Side-chain changes in a minibinder against a DinB-like protein

The target was the DinB-like domain-containing protein from a Chthonomonadales bacterium.

Target sequence: MIDPIDVIVTDTRKAAETLAANLSAMPDDRQDWRPLDAGRSALDQVQECAVINDFCAAILRDRKTPEGWSYDSYKAECAKLDTPTKAVQALGEATERLAAAITAFPSDALEIEVKLPFGDDFRASFLRVILMPYYNMVYHTGQIAYIQTLYGDTQMHGM

Starting binder: GDLPEEIREVVSSFTPEQKQKLKDELYFMGMFFNFLFIVDSSRLFQELEEAVEEGGADAVEEVLNNLSKYGLTEEQRLLIKKSVLAVAKEIANQ

Predicted structure:
């Protein structure tokens, strides 16, 4: 019988590989280019995914939002990944920690809720925390692919 | 109470730095809300961010008073208002 959690783990790893492939396929001068100067670069989006994957892994591991989490601490972690090589490496490492946390998570706790850092009423089930990294990586892969289109690259990378 | 009015009161004295922090937190909240729940809230959070950026506290209150136009349930609308208030208060107390 197919275990839905095993599918999520497999697809989460695949999504991280595809996201990394899309950043790595970009020319050096495009990886941190910001569309319209105000948009988000591909590098910025991979930084986000790497940090969010670890955030979700920590929630699953400890069954609570990390102490001291703030938007400022999030930005500081992203800023450490200031080259595409660092961001891709961090993404891969964070994704493996996430995969381990998802695999170890007890199936009878999936419906239990955890507070997220937006006040006392913003809660999600651990199952939603498990799924969020996959959705986030696929979303940002789509945005990065569109940035590639803006400079003439219409190929699918890592698919 | 009237959560949109409470939010207006908190935001009305924000510095430009506090407004930027609120805008960033609304982006993050919208990202989590959209991906953790099966509801498309992107237009709502974009309008909130624009209200903070361009319109100030009165514009934020106006958007929050008209959440019914985004196809959200009453529970989702209440959650958004409570979450925005909590974040705004946290920013005000830093």
């Amino acid at each position: 019988m197919i275990d839905p959690i095993d599918v999520i783990v497999t697809d989460t790893r695949k999504a991280a590989e595809t996201l990394a492939a899309n950043l790595s396929a970009m020319p050096d001068d495009r990886q941190d280019w910001r569309p319209l100067d105000a948009g988000r670069s591909a590098l910025d989006q991979v930084q986000e995914c790497a940090v969010i994957n670890d955030f979700c892994a920590a929630i699953l591991r400890d069954r609570k939002t990390p102490e001291g989490w703030s938007y400022d601490s999030y930005k500081a972690e992203c800023a450490k990944l200031d080259t595409p090589t660092k961001a891709v490496q961090a993404l891969g490492e964070a994704t493996e920690r996430l995969a381990a946390a998802i695999t170890a998570f007890p199936s009878d706790a999936l419906e239990i809720e955890v507070k997220l850092p937006f006040g006392d009423d913003f809660r999600a089930s651990f199952l939603r925390v498990i799924l969020m990294p996959y959705y986030n990586m696929v979303y940002h892969t789509g945005q990065i692919a569109y940035i590639q289109t803006l400079y003439g690259d219409t190929q699918m990378h890592g698919m | 109470g009237d959560l949109p009015e409470e939010i207006r009161e908190v935001v009305s004295s924000f510095t430009p730095e506090q407004k930027q922090k609120l805008k960033d937190e609304l982006y993050f909240m919208g990202m989590f809300f959209n991906f953790l729940f099966i509801v498309d809230s992107s237009r709502l959070f974009q309008e909130l961010e624009e209200a903070v950026e361009e319109g100030g506290a009165d514009a934020v209150e106006e958007v929050l008073n008209n959440l019914s136009k985004y196809g959200l349930t009453e529970e989702q609308r209440l959650l958004i208002k409570k979450s925005v208030l909590a974040v705004a208060k946290e920013i005000a107390n830093q």

All complexes described here were modelled, and all binding outcomes were predicted rather than measured.

1. What happened to predicted binding with Asp24 to Ile and Phe32 to Met was that it fell steeply below that of the starting design. Both positions lay in the binder's second helix. Ile24 still rested against the target's Tyr71, while Met32 kept the target's Phe118, Phe122 and Met132 but lost Phe55. Methionine may have filled this hydrophobic pocket less fully than a ring, although neither change was tested alone.

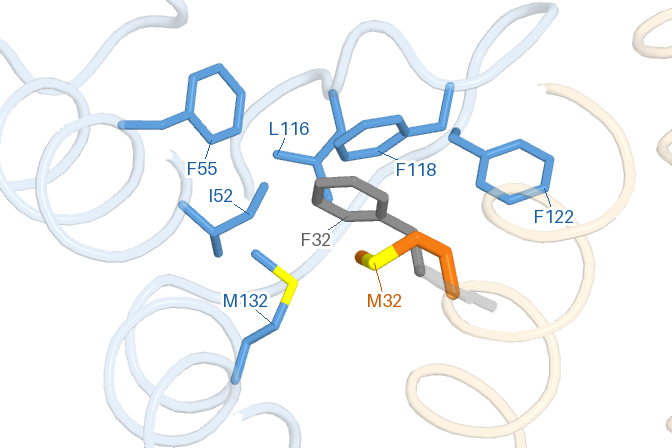
Phe32 to Met among target residues Phe55, Phe118, Phe122 and Met132, with the old side chain gray, the new one orange and the target's residues blue. Here and below, any dashes link polar atoms that lie close in one sampled model; the text goes by what most predictions agree on, which may be fewer bonds.

2. In terms of binding the target, Glu25 to Thr, Leu79 to Asn, Lys82 to Asn and Ser83 to Leu presumably made the binder far inferior to the running best. The last three sat in the fifth helix, facing the target loop that carries Phe118, Asp121 and Phe122, where Leu79 had leaned on Asp121. The mutant could not be placed reliably, so no new contacts were available to explain the loss.

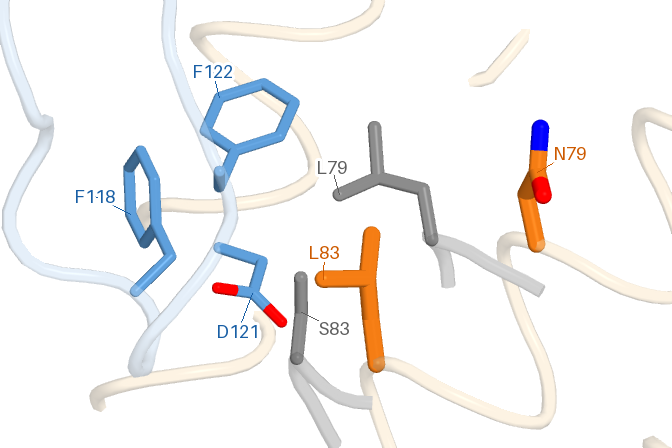
Leu79 to Asn and Ser83 to Leu beside the target's Phe118, Asp121 and Phe122.

3. With Thr15 to Ser, Tyr27 to Arg, Leu79 to Ala and Ser83 to Ala in place, the binder was predicted to underperform the running best. Tyr27, in the second helix, had formed a hydrogen bond to the target's Arg40. Arginine made no lasting contact, perhaps because it brought a like charge to that spot. Ala79 still reached the target's Asp121 and added Phe122, but the binder's Phe32 lost its contact with Phe122.

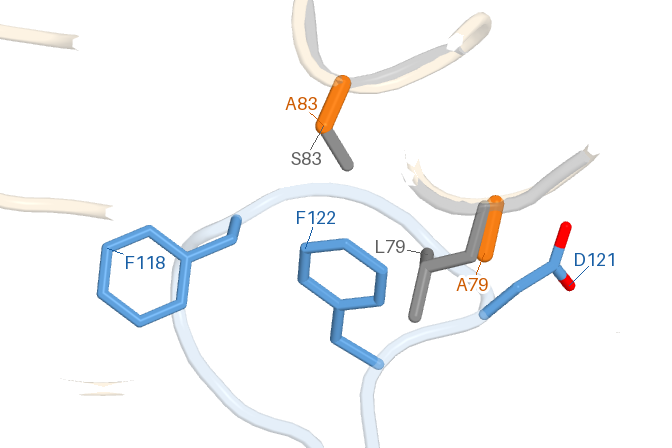
Leu79 to Ala and Ser83 to Ala near the target's Phe118, Asp121 and Phe122, with the old binder laid onto the new pose.

4. What happened to modelled binding with Met29 to Phe, Phe37 to Trp, Ile38 to Asp and Leu79 to Phe was that it dropped sharply. Met29 had lain against the target's Phe118 and Phe122, and the binder's loop residue Phe37 against Phe122. Larger rings may have crowded this patch, but the mutant's position on the target was too uncertain to show it.

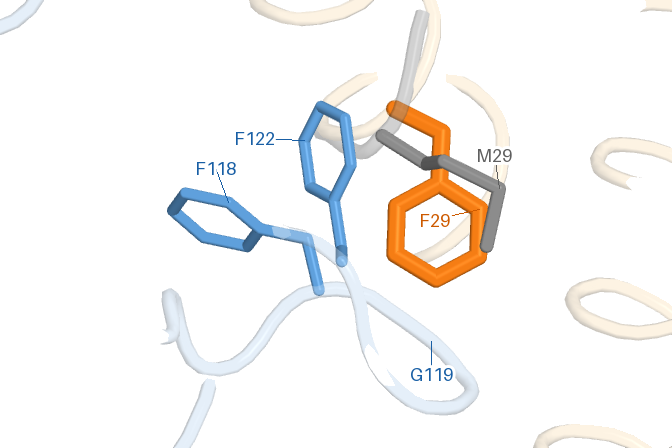
Met29 to Phe next to the target's Phe118, Gly119 and Phe122.

5. In terms of binding the target, Phe28 to Met and Phe35 to Leu presumably made the binder far superior to the running best. Both lay in the second helix. Met28 retained the old ring's partners, the target's Trp69, Tyr71, Tyr74 and Phe118. Leu35 kept the target's Met132, Tyr135 and Asn136 while giving up Tyr139, and the binder's Tyr27 gained contact with Tyr71. Slimmer, still hydrophobic side chains may have let the helix settle more comfortably, though their separate contributions were unknown. Both changes were carried forward.

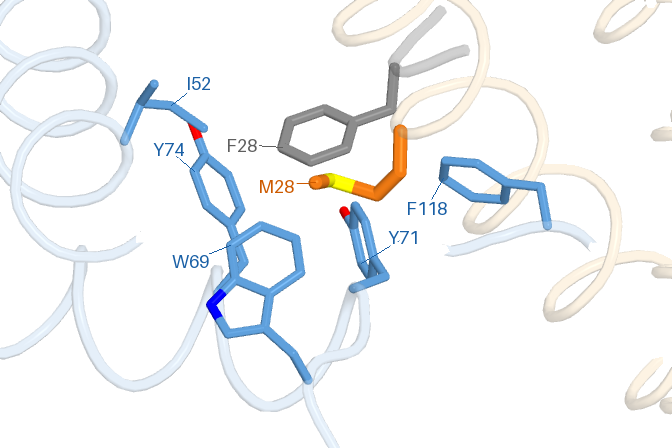
Phe28 to Met among the target's Trp69, Tyr71, Tyr74 and Phe118.

6. With Met28 to Ile, Met31 to His, Val39 to Ile and Lys82 to Tyr in place, the binder was predicted to underperform the running best by a wide margin. Met31, a helical turn from Met28, had touched the target's Glu48, Ile52 and Tyr74. No dependable complex emerged. Branched isoleucine and polar histidine may have been poor substitutes for two flexible, nonpolar methionines.

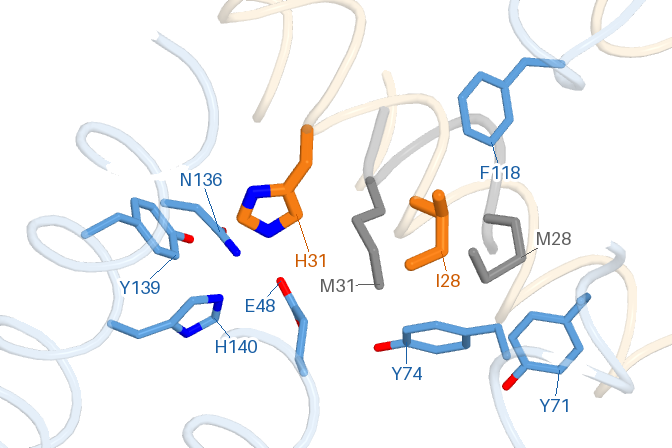
Met28 to Ile and Met31 to His near the target's Glu48, Tyr71, Tyr74 and Phe118.

7. What happened to computed binding with Asp24 to Leu and Met28 to Phe was that it went down markedly. Leu24 removed a negative charge near the target's Asp72 and touched Tyr71 and Tyr74, but the binder shifted. The restored Phe28 left the target's Trp69 and Tyr71 for Glu48 and Ile52, both of which the binder's Met31 lost. The rigid ring appeared to take over its neighbour's space.

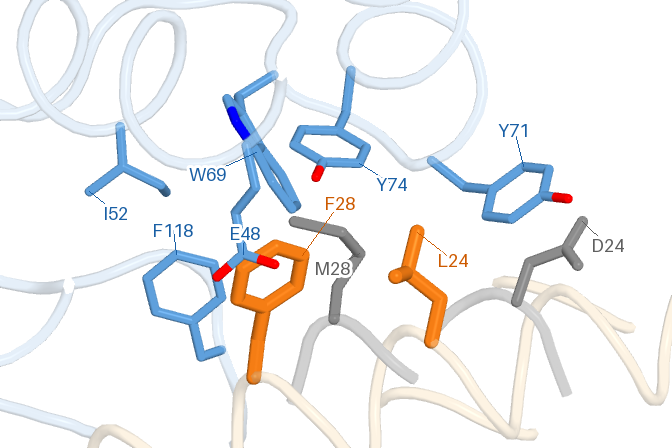
Met28 to Phe and Asp24 to Leu with the target's Glu48, Ile52, Trp69, Tyr71, Tyr74 and Phe118.

8. In terms of binding the target, Asp24 to Leu and Met29 to Trp presumably left the binder far inferior to the running best. Asp24 had met the target's Tyr71, and Met29 its Phe118. The modelling gave no trustworthy arrangement for the mutant. As with phenylalanine earlier, a ring at position 29 may have been too bulky, although Leu24 could also have contributed.

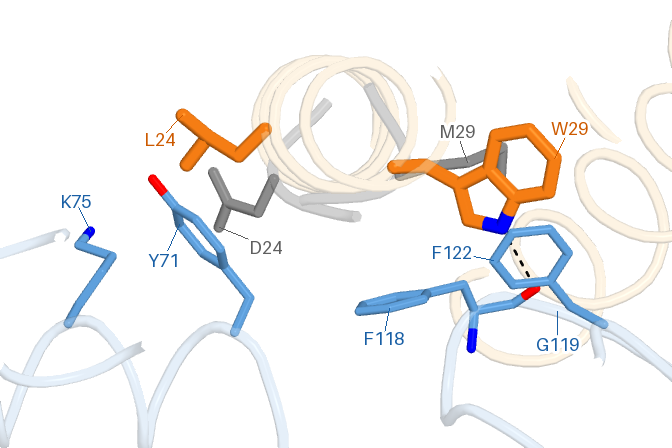
Met29 to Trp and Asp24 to Leu near the target's Tyr71, Phe118 and Phe122.

9. With Met28 to Trp and Ser83 to Trp in place, the binder was expected to fall far short of the running best. Met28 had nestled among the target's aromatic rings, while little Ser83 had only grazed the target's Phe118 and Phe122. Tryptophan plausibly overfilled one or both spaces, but the binder's placement was too doubtful to confirm this.

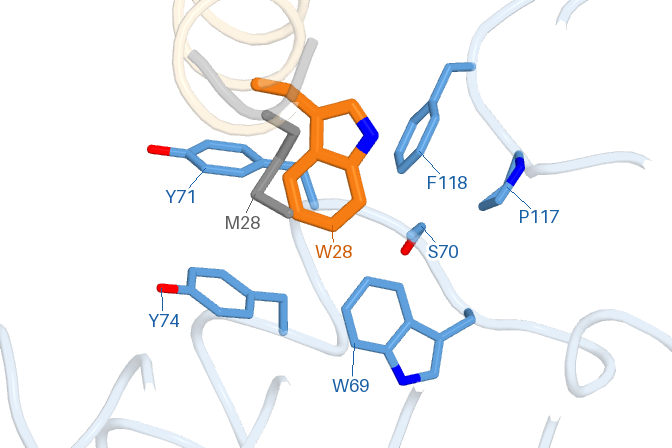
Met28 to Trp among the target's Trp69, Tyr71, Tyr74 and Phe118.

10. What happened to predicted binding with Met28 to Phe, Leu35 to Phe, Ile38 to Leu and Ser83 to Ala was that it declined greatly. Phe28 again missed the target's Trp69 and reached Glu48, which the binder's Met31 lost. Phe35 exchanged the target's Asn136 for Arg128 and Leu131, and residue 38 moved from Tyr135 to Arg128. Despite the accompanying changes, the result agreed with a preference for the slimmer pair at positions 28 and 35.

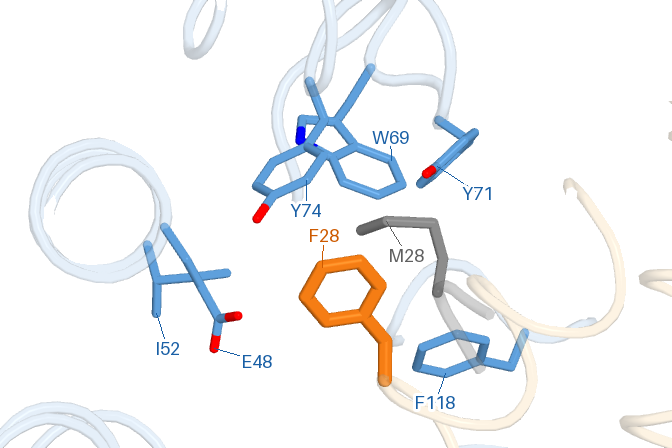
Met28 to Phe with the target's Glu48, Ile52, Trp69, Tyr71, Tyr74 and Phe118.

11. In terms of binding the target, Tyr27 to Met and Met29 to Gln presumably made the binder much inferior to the running best. Methionine could not reproduce the hydrogen bond from Tyr27 to the target's Arg40, and glutamine put a polar amide where Met29 had met the target's Phe118. Either could have been costly, and no credible pose was obtained to distinguish them.

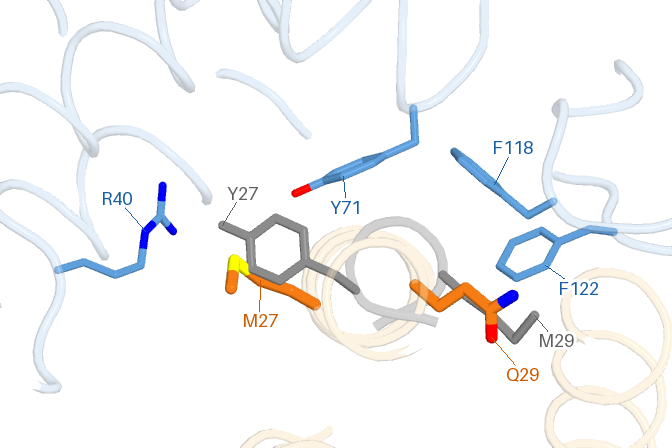
Met29 to Gln and Tyr27 to Met near the target's Arg40, Tyr71, Phe118 and Phe122.

12. With Gly1 to Ser, Asp24 to Gly, Phe33 to Met and Ser68 to Asp in place, the binder was predicted to outperform the running best. Gly24 only brushed the target's Tyr71 and removed the like charge near Asp72 without the bulk of isoleucine or leucine, which may have helped. Met33 kept the target's Phe122, the binder's Met29 regained it, and Phe32 added the target's Leu116. Residues 1 and 68 made no steady contact. No single change could be credited, and all four were carried forward.

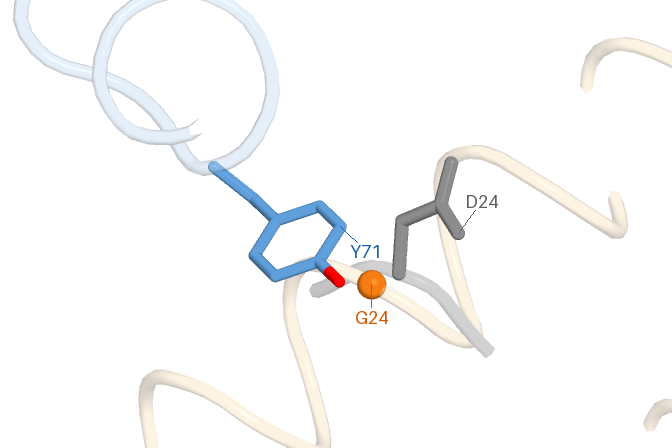
Asp24 to Gly beside the target's Tyr71.

13. What happened to modelled binding with Gln20 to Glu and Gly30 to Asn was that it stayed about level. Although both lay in the second helix, neither engaged the target before or after. Contacts elsewhere were reshuffled, with the binder's Phe37 trading the target's Arg128 and Tyr135 for Phe122 and Arg123. The changes were not kept.

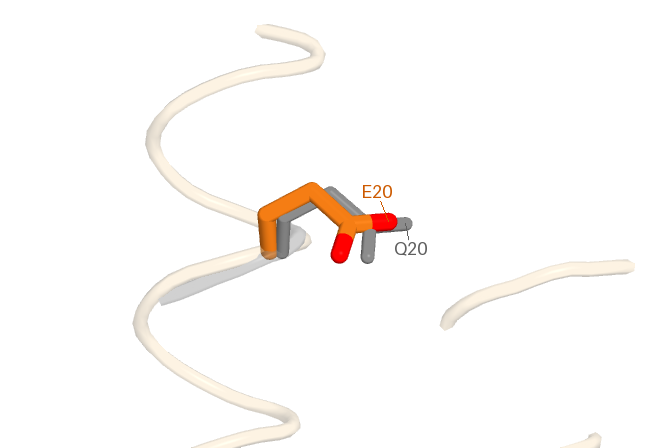
Gln20 to Glu, with no target residue close enough to be drawn.

14. In terms of binding the target, Ala57 to Gly and Glu61 to Ala presumably left the binder on par with the running best. Both belonged to the fourth helix and had no lasting contact with the target in either form, which probably explained the neutral result. The running best was retained.

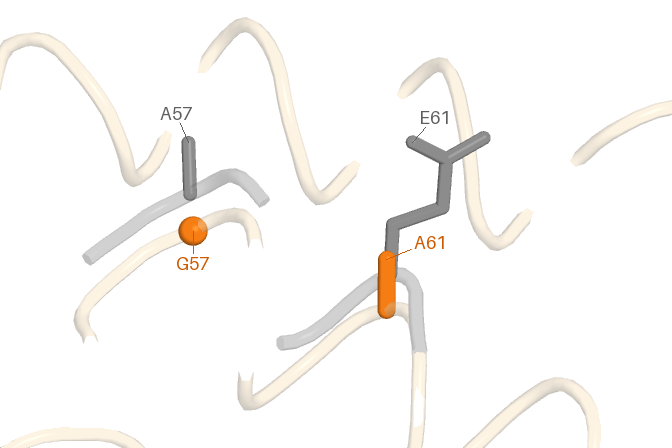
Ala57 to Gly and Glu61 to Ala, with no target residue near enough to be drawn.

15. With Lys21 to Glu, Met28 to Tyr, Asn34 to Glu and Leu36 to Gln in place, the binder was predicted to underperform the running best severely. Glu21 turned a salt bridge with the target's Asp72 into a meeting of like charges. Tyr28 formed a hydrogen bond to the target's Tyr74 but lost Trp69. Gln36 bonded to the backbone of the target's Arg123, abandoning leucine's contacts with Leu116, Ala124, Arg128, Val129 and Met132. The new hydrogen bonds apparently could not repay the lost packing and charge pairing.

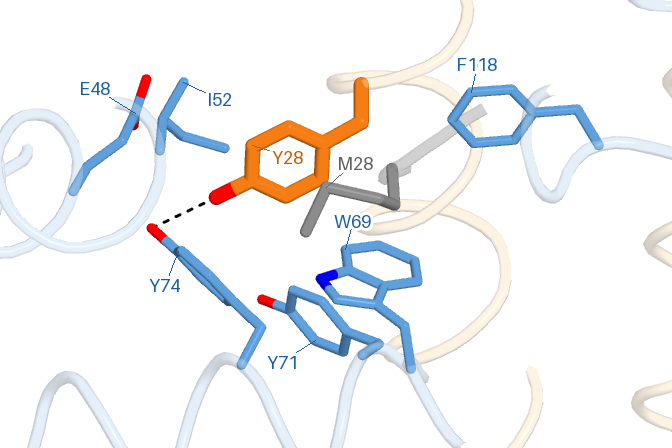
Met28 to Tyr among the target's Ile52, Trp69, Tyr71, Tyr74 and Phe118.

The best design was mutant 12, with predicted binding far better than at the start and a confidently modelled interface. It combined Gly1 to Ser, Asp24 to Gly, Phe28 to Met, Phe33 to Met, Phe35 to Leu and Ser68 to Asp.

Final binder: SDLPEEIREVVSSFTPEQKQKLKGELYMMGMFMNLLFIVDSSRLFQELEEAVEEGGADAVEEVLNNLDKYGLTEEQRLLIKKSVLAVAKEIANQ

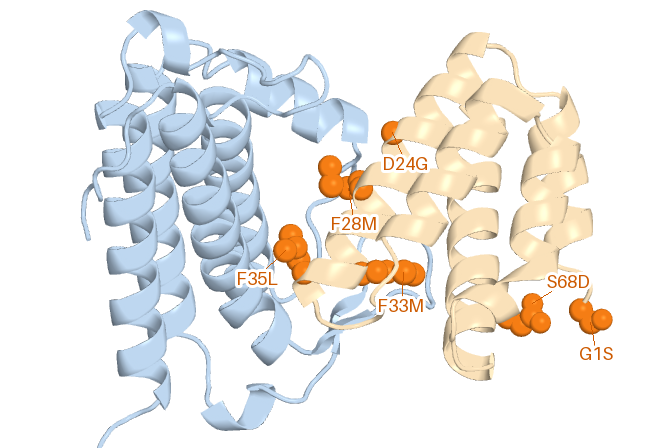
The whole final complex, with the target pale blue, the binder pale orange and the side chains that differ from the start as orange spheres.

The predictions favored a binder whose second helix laid hydrophobic side chains of the appropriate size against the target's aromatic surface. Flexible methionine suited position 28, among the target's Trp69, Tyr71, Tyr74 and Phe118, as well as positions 29 and 33 beside Phe122 and position 31 beside Glu48. The favored design kept a ring at Phe32, reaching the target's Phe55, Phe118 and Phe122, and leucines at 35 and 36 around the target's Met132. At the edge it had Lys21 opposite the target's Asp72, with Tyr27 and a minimal residue at 24 near Tyr71. The binder's Phe37, Ile38, Leu79, Lys82 and Val87 added supporting contacts.

Because the changes always came in groups, the warnings were inferences. The predictions argued against rings at binder positions 28, 29 and 35, branched hydrophobic residues at 24, large residues at 83, polar substitutes at 29, 31 and 36, the loss of Tyr27, and a negative charge facing the target's Asp72.